Researcher: The target is bacterial translation initiation factor IF-1: MPRPPDLVDGVVVEPLPDGMFWVELENGVKVLAHVADRLRTHFPRLLAGDRVRVELAETDRSRGRIKEIRR

The starting antibody Fv, numbered sequentially along each chain, is: VH: QVQLVQSGAEVKKPGASVKVSCKASGYTFTRGSMNWVRQATGQGLEWMGWMQPKNGVTGYAQKFQGRVTMTRNTSISTAYMELSSLRSEDTAVYYCARNSDRDRGYWGTGMGVWGQGTTVTVSS VL: QSVLTQPPSVSAAPGQKVTISCSGSSSNIGSQRVYWYQQLPGTAPKLLIYSNNKRPSGIPDRFSGSKSGTSATLGITGLQTGDEADYYCGTWDTSGSAPGVFGGGTKLTVL

In silico complex, binder last:
């Protein structure tokens, strides 16, 4: 019965080298994010404007892991 | 018509805790994010943290980490900020302020709606 | 000390123009969107400018914002006595917990 971690809504602003992305959260913060391992096969498909949900790093809320792609 | 109404003034002794409420109306409470910002008399604005009502995810300013807890009750559209281990330096006006509403197309709009403020006085 | 540096005060006569600067770093203004807030005496802050240069509905076009490098500027033309207020820049900072940050504020006096 484990639930996935709570996620924060975001929009991809810009793809970056090495599989990274600038993602803007609802509150306007731009975070540096990578795609979660389970989603790596979809990595080449993320473009600016794509809606995502992000798990923020516990020790650094300016970094995150894209866990869902919502289009 | 979008409105944030905060709880009333509080007087506390050092070492106590305070919990300020912020009731939202005129928009879908679970959309956007809620910030808490304080201002001591004659001083500037100090950001304390944000909380997303949809899921309860928070981010706190380092200064308050360990002393602040931001929560909500979505059934009554109310956000809360609790600050513990109060000191005289915590005397300030505390504001809630809402970030962007996705339904309005203003993603990333900053703190567009503010509560009226809650004065918290910490004195012996 | 504020992470963002603003002049403590500025002044000008009614009808004139002022600018208010906000100086930061690559971890905040350089990478994040900038916001400006007006605080009239005895009131809560009010959003004037978001996303560097955009105005919310109801804010007249004599208020403008811009950003270059690690600095941002609020411009106010056609000054009115009702513009006398404290003005704050705000943004996000990517150091540590990515906290929100404000400038120290600028008091505008209209003489």
């Amino acid at each position: 019965m484990p639930r996935p971690p709570d996620l924060v809504d975001g929009v991809v602003v810009e793809p970056l080298p090495d599989g990274m992305f600038w993602v803007e959260l609802e509150n306007g913060v731009k975070v540096l994010a990578h795609v979660a391992d389970r989603l790596r096969t979809h990595f080449p498909r993320l473009l600016a404007g794509d809606r995502v949900r992000v798990e923020l790093a516990e020790t650094d809320r300016s970094r995150g892991r894209i866990k869902e792609i919502r289009r | 018509q979008v409105q944030l109404v905060q709880s009333g003034a509080e007087v506390k002794k050092p070492g106590a805790s305070v919990k300020v409420s912020c009731k939202a109306s005129g928009y879908t409470f679970t959309r956007g994010s809620m910030n808490w910002v304080r201002q001591a008399t004659g001083q500037g604005l100090e950001w304390m943290g944000w909380m997303q009502p949809k899921n309860g995810v928070t981010g706190y300013a380092q200064k308050f980490q360990g002393r602040v807890t931001m929560t909500r009750n979505t059934s009554i559209s109310t956000a809360y900020m609790e600050l513990s281990s109060l000191r005289s330096e915590d005397t300030a006006v505390y504001y809630c302020a809402r970030n962007s509403d996705r339904d309005r197309g203003y993603w990333g709009t900053g703190m567009g709606v503010w509560g009226q403020g809650t004065t918290v006085t910490v004195s012996s | 000390q504020s992470v963002l540096t603003q002049p403590p005060s500025v002044s000008a006569a009614p009808g004139q123009k002022v600018t208010i600067s906000c100086s930061g770093s690559s971890s905040n203004i350089g990478s994040q969107r900038v916001y400006w807030y007006q605080q009239l005496p005895g009131t809560a802050p009010k959003l004037l400018i978001y996303s560097n240069n955009k105005r919310p509905s109801g804010i007249p076009d004599r208020f403008s914002g811009s950003k270059s490098g690690t600095s941002a500027t609020l411009g106010i033309t056609g000054l009115q006595t009702g513009d006398e207020a404290d003005y704050y820049c705000g943004t996000w900072d990517t150091s540590g917990s990515a906290p929100g940050v404000f400038g120290g504020g600028t008091k505008l006096t209209v003489l």

Modeller: Every structure and outcome here comes from computed models of the complex, not from measurement.

Researcher: The first mutant makes two heavy-chain changes, H:S33L and H:W107H. What do the original residues touch, and how does it fare?

Modeller: H:S33 in CDR-H1 grazes the target's N27, while H:W107 in CDR-H3 covers target residues G10, V11 and E24 to E26. The mutant ranks lower than the start, which remains the running best. No reliable pose emerges, so the contacts cannot explain why.

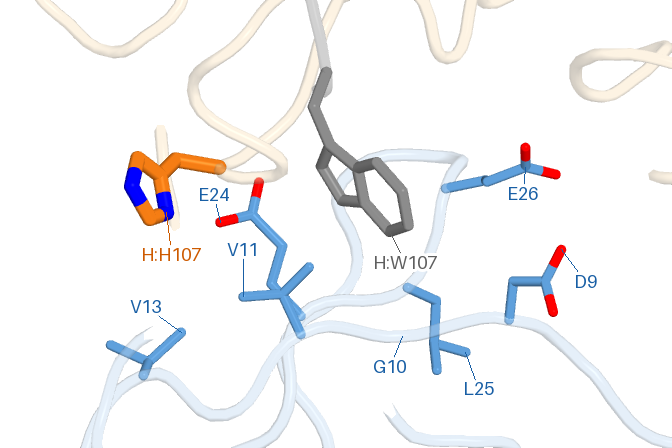
H:W107H overlaid on the earlier pose, with the old side chain gray, the new one orange and target residues, including V11 and E26, blue. The close-ups each come from a single predicted structure, whose polar contacts are dashed; a bond that most other predictions lack is treated as absent in the text.

Researcher: What about H:S33I with L:S31F in the light chain's CDR-L1, where the serine's backbone hydrogen-bonds to target K30?

Modeller: Predicted binding is stronger, making this the running best. H:I33 rests against target E26 and N27, while L:F31 keeps the backbone bond and lies against W22 and K30. Both larger, nonpolar side chains probably bury more surface, though their contributions cannot be separated.

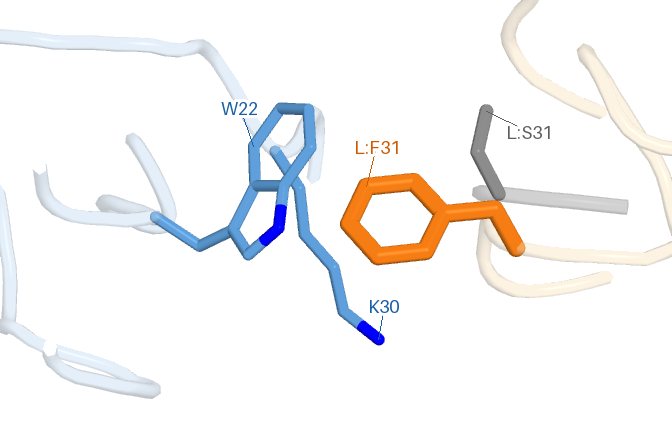
L:S31F beside target W22 and K30.

Researcher: And changing those same residues again, with H:I33S and L:F31G?

Modeller: That underperforms in silico. The backbone bond survives, but the packing on target W22 and K30 disappears, and H:S33 only brushes N27. This suggests the side chains supplied the earlier gain.

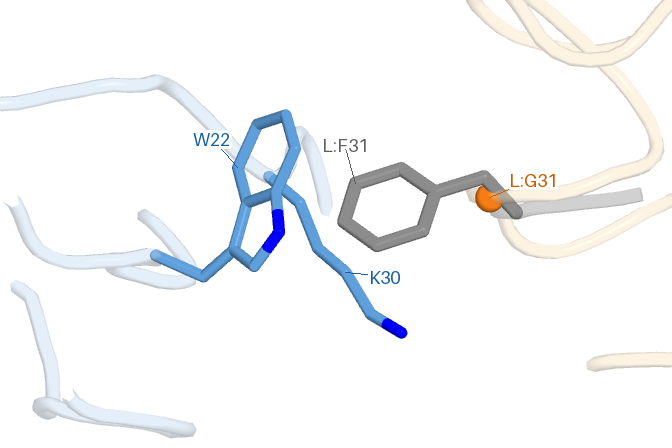
L:F31G beside target W22 and K30.

Researcher: Next come H:W107Y and L:Q32H. The tryptophan now spans target D9 to V11, L25 and E26, and the glutamine touches K30 and bonds to its backbone.

Modeller: The pair is predicted to diminish binding. Tyrosine reaches only V11 and E26, and histidine touches K30 without the hydrogen bond. Either loss could be responsible.

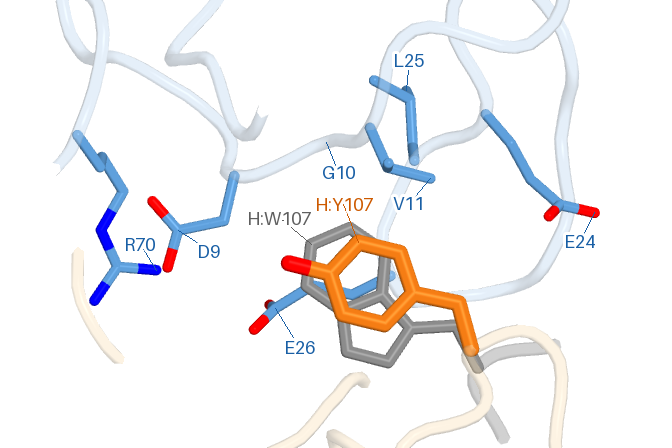
H:W107Y among target D9 to V11 and E24 to E26.

Researcher: H:N55 in CDR-H2 bonds to the backbone of target L7, and L:F31 touches W22 and K30. How do H:N55L and L:F31R fare?

Modeller: They rank about level with the running best and are not kept. Leucine trades the hydrogen bond for packing against L7, while arginine retains W22 but loses K30. Gains and losses may cancel.

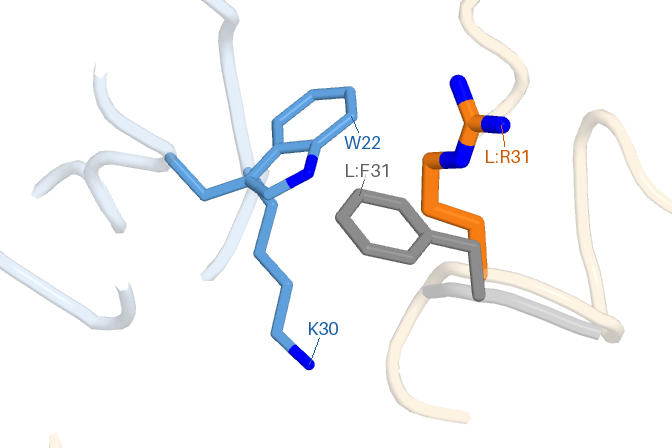
L:F31R near target W22 and K30.

Researcher: What of H:D101R in CDR-H3? The aspartate sits near the target's equally negative E26.

Modeller: It is predicted to boost binding and joins the running best. Arginine only skims E26, so relief of charge repulsion is the likely reason. The H:G32 backbone also gains a bond to E26, while H:Q52 shifts from E26 to target L7 and V8.

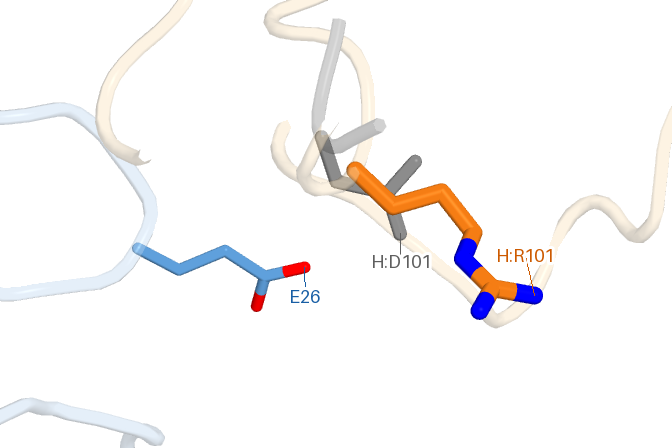
H:D101R beside target E26.

Researcher: And H:V57Q with L:G96T? The CDR-H2 valine leans on target D6, and the CDR-L3 glycine has no stable contact.

Modeller: Predicted binding is far weaker. The complex has no dependable pose, leaving the cause unresolved.

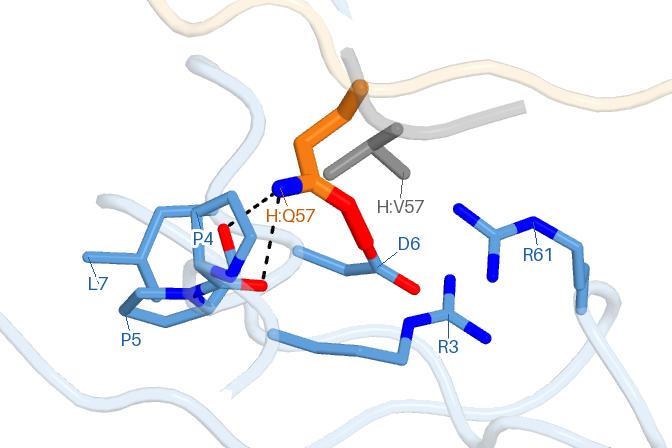
H:V57Q with target D6, L7 and R61 among its neighbours.

Researcher: Suppose that glycine instead takes L:G96K, alongside H:G32R, where the CDR-H1 backbone bonds to target E26?

Modeller: That mutant is inferior by the score. H:R32 loses the bond and hardly reaches E26, and L:K96 merely grazes target D60 and S62. Placing positive charges near acids is apparently not enough.

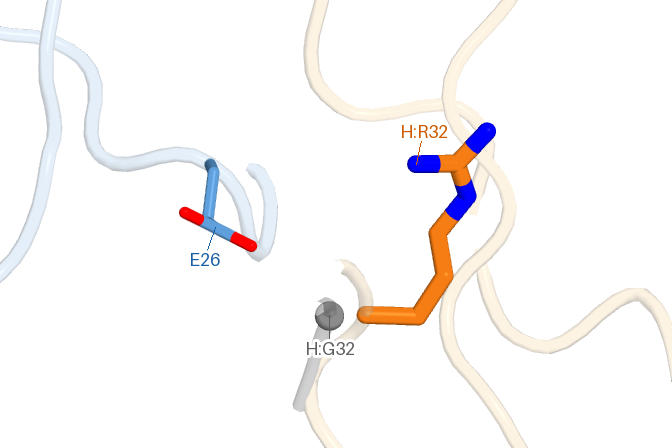
H:G32R beside target E26.

Researcher: H:D103 in CDR-H3 has no lasting target contact. What does H:D103S do?

Modeller: It ranks lower. Serine makes no steady contact either, but H:W107 loses its packing on target D9, and L:S97 its packing on D60. The effect may be indirect, through loop shape.

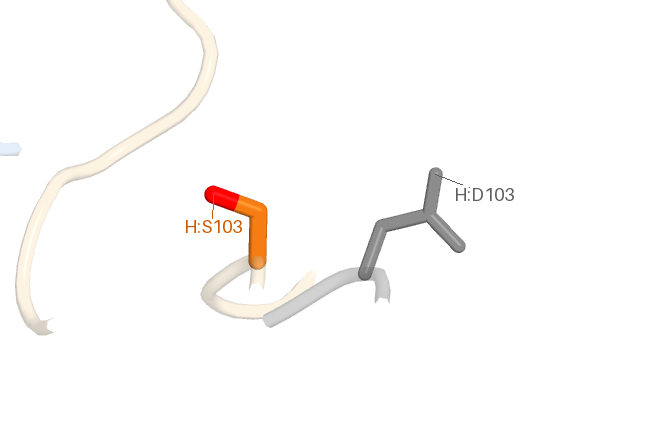
H:D103S, with no target residue close enough to draw.

Researcher: And H:T109Y, at another CDR-H3 position without a steady target partner?

Modeller: It underperforms heavily in silico. Tyrosine finds no partner, and the small contact shifts elsewhere do not explain so large a drop.

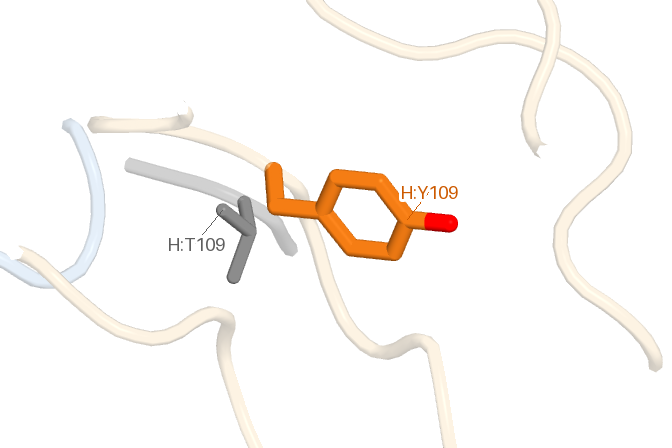
H:T109Y, with no target residue within drawing range.

Researcher: Next are H:Q52N and L:S97T. The CDR-H2 glutamine bonds to target L7's backbone and touches V8; the CDR-L3 serine bonds to T59's backbone and touches D60.

Modeller: Predicted binding is weaker. The shorter asparagine holds L7 but not V8, and threonine gives up both contacts, only brushing R61. These losses seem to outweigh a new salt bridge from H:R101 to target D9.

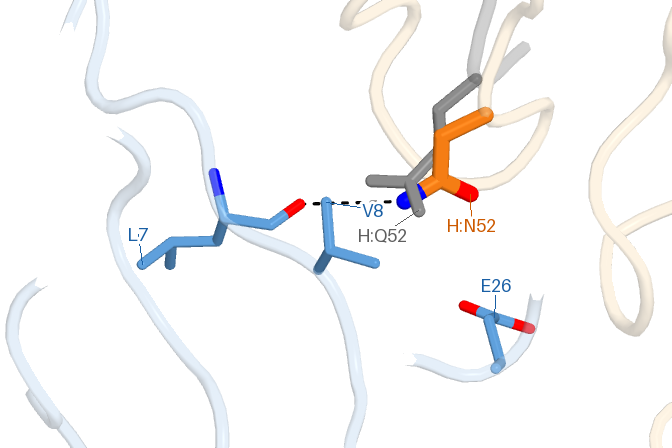
H:Q52N near target L7, V8 and E26.

Researcher: How about H:Y106G, at a CDR-H3 residue with no stable contact, plus L:F31S, replacing the ring against target W22 and K30?

Modeller: The mutant ranks far lower. L:S31 keeps W22 and the backbone bond but stops packing against K30. H:G106 makes no steady contact, and heavy-chain hydrogen bonds to target E26 and L7 vanish. Glycine may loosen the loop, though either change could contribute.

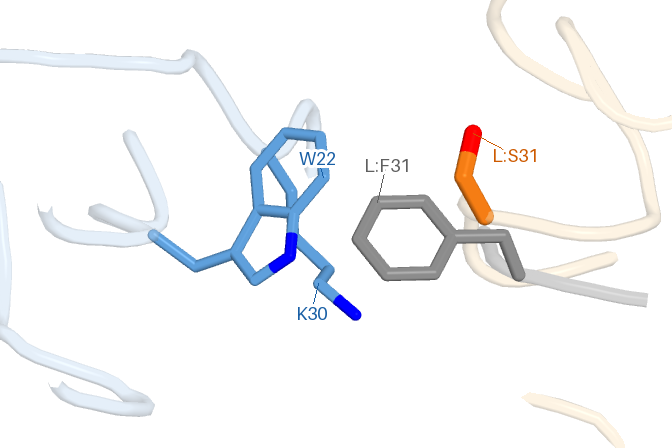
L:F31S beside target W22 and K30.

Researcher: What happens with H:W107F and L:W92S? H:W107 covers target D9 to V11 and E24 to E26, while L:W92 in CDR-L3 touches N27 and V29 and bonds to N27's backbone.

Modeller: They are predicted to diminish binding sharply. Phenylalanine retains only V11, and serine only V29. Tryptophan's broad ring and hydrogen-bonding NH probably suit these patches better.

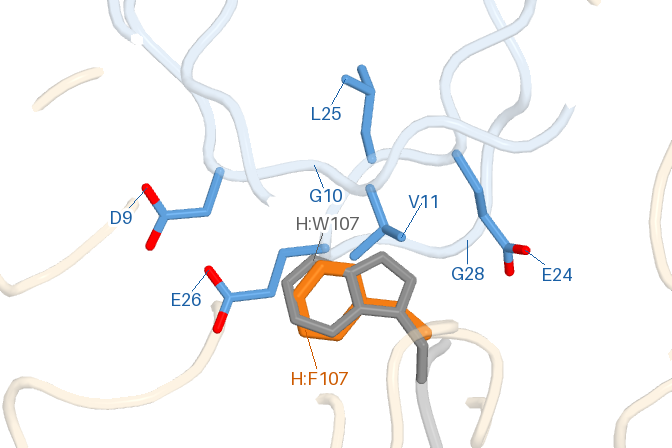
H:W107F among target D9 to V11 and E24 to E26.

Researcher: And H:S100K with L:G100L? Neither original residue, in CDR-H3 or CDR-L3, steadily touches the target.

Modeller: This mutant is superior by the score and becomes the running best. Neither new residue makes steady contact, but H:R101 now packs against target E26 and forms salt bridges with D9 and E26. One or both changes may help position that arginine.

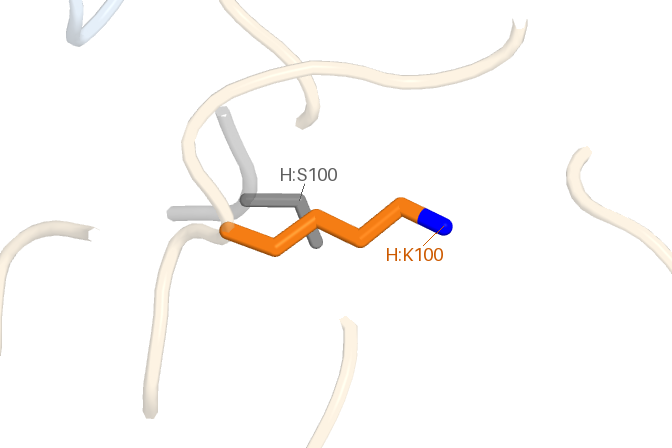
H:S100K, with no target residue near enough to show.

Researcher: What about H:G108Y with L:W92L? The CDR-H3 glycine bonds backbone to backbone with target E26, and the tryptophan still covers N27 and V29.

Modeller: Predicted binding is much weaker. Without a trustworthy pose, the contacts cannot say which change is responsible.

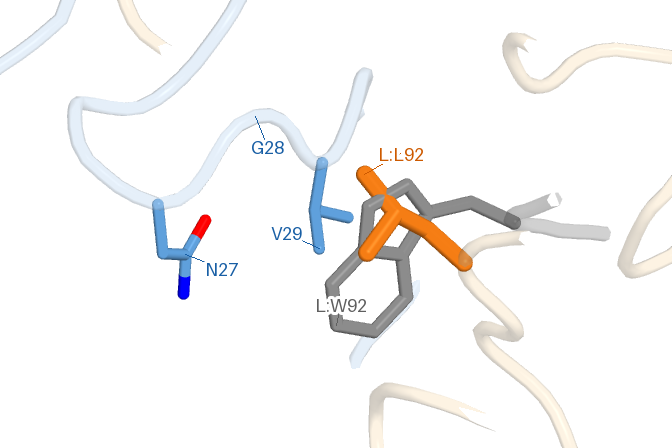
L:W92L near target N27, G28 and V29.

Researcher: And H:K54G with L:F31Y? The CDR-H2 lysine lies near the target's positive R53, and the phenylalanine against W22 and K30.

Modeller: That is far inferior by the score. Glycine removes the like-charge pairing but has no stable contact, and tyrosine keeps only the backbone bond to K30. H:G108 also switches its bond from target E26 to E24. The added hydroxyl may fit poorly, or glycine may loosen CDR-H2.

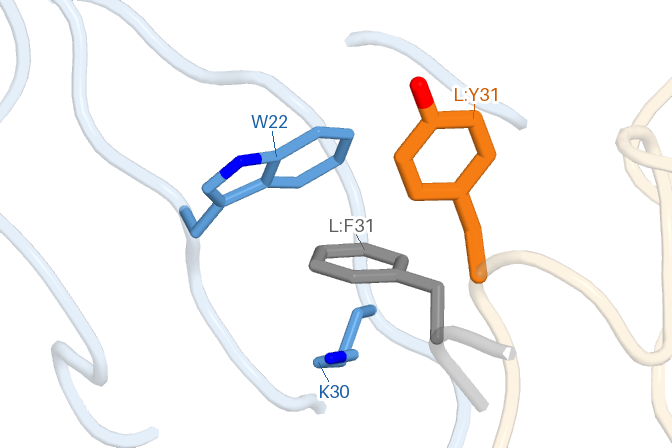
L:F31Y beside target W22 and K30.

Researcher: What does H:G108Y do alone, given the glycine's backbone bond to target E26?

Modeller: It ranks far lower. Tyrosine makes no steady contact, and H:R101 loses both salt bridges. The loop probably needs glycine's small size or flexibility here. This change could also account for the drop when paired with L:W92L, so that leucine's own effect remains unknown.

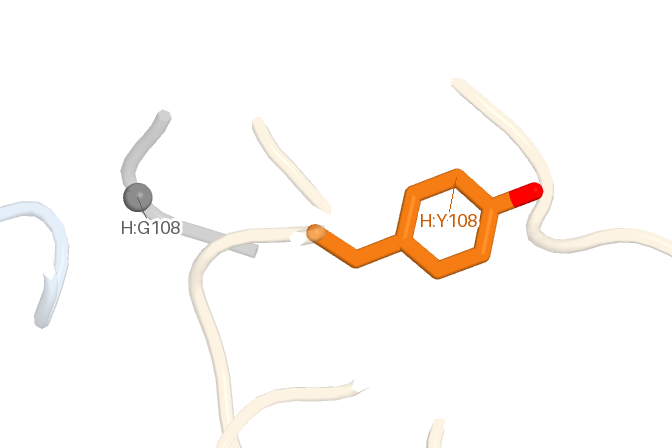
H:G108Y, with the earlier binder overlaid on the new pose and no target residue close enough to draw.

Researcher: Which design is best overall?

Modeller: The one carrying H:S33I, H:S100K, H:D101R, L:S31F and L:G100L. It ranks far higher than the start and has a confidently predicted interface: VH: QVQLVQSGAEVKKPGASVKVSCKASGYTFTRGIMNWVRQATGQGLEWMGWMQPKNGVTGYAQKFQGRVTMTRNTSISTAYMELSSLRSEDTAVYYCARNKRRDRGYWGTGMGVWGQGTTVTVSS VL: QSVLTQPPSVSAAPGQKVTISCSGSSSNIGFQRVYWYQQLPGTAPKLLIYSNNKRPSGIPDRFSGSKSGTSATLGITGLQTGDEADYYCGTWDTSGSAPLVFGGGTKLTVL

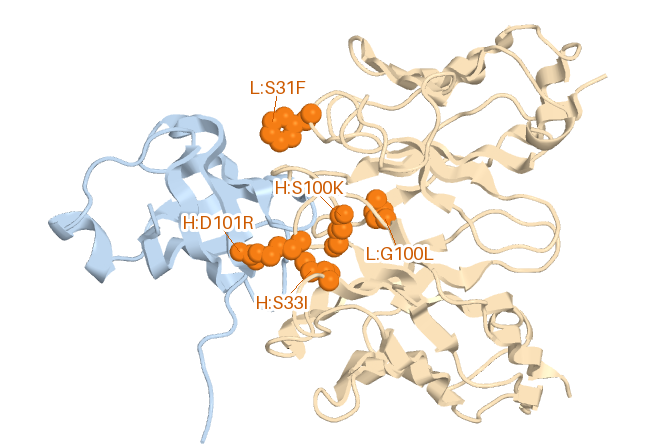
The final complex, with the target pale blue, the binder pale orange and side chains that differ from the start as orange spheres.

Researcher: So what does this target want from a binder?

Modeller: The predictions favor tryptophan at H:107, spread across target D9 to V11, L25 and E26, and probably another at L:92 against N27 and V29. They favor isoleucine at H:33 against E26 and N27 together with phenylalanine at L:31 against W22 and K30. The evidence for all four comes from paired changes.

Single changes support arginine over aspartate at H:101, facing the target's acidic D9 and E26, and glycine at H:108, whose backbone bonds to E26. Around this core, the best model has H:Q52 and H:N55 bonding to the backbone of target L7, L:Q32 bonding to that of K30, and L:R33 pairing with E24.

The predictions argue against an acid beside target E26, smaller rings at H:107, and bulky aromatics at H:108 or H:109. Loop residues without direct contacts also need care: the models favor keeping H:D103 and H:T109, and adding H:K100 with L:L100.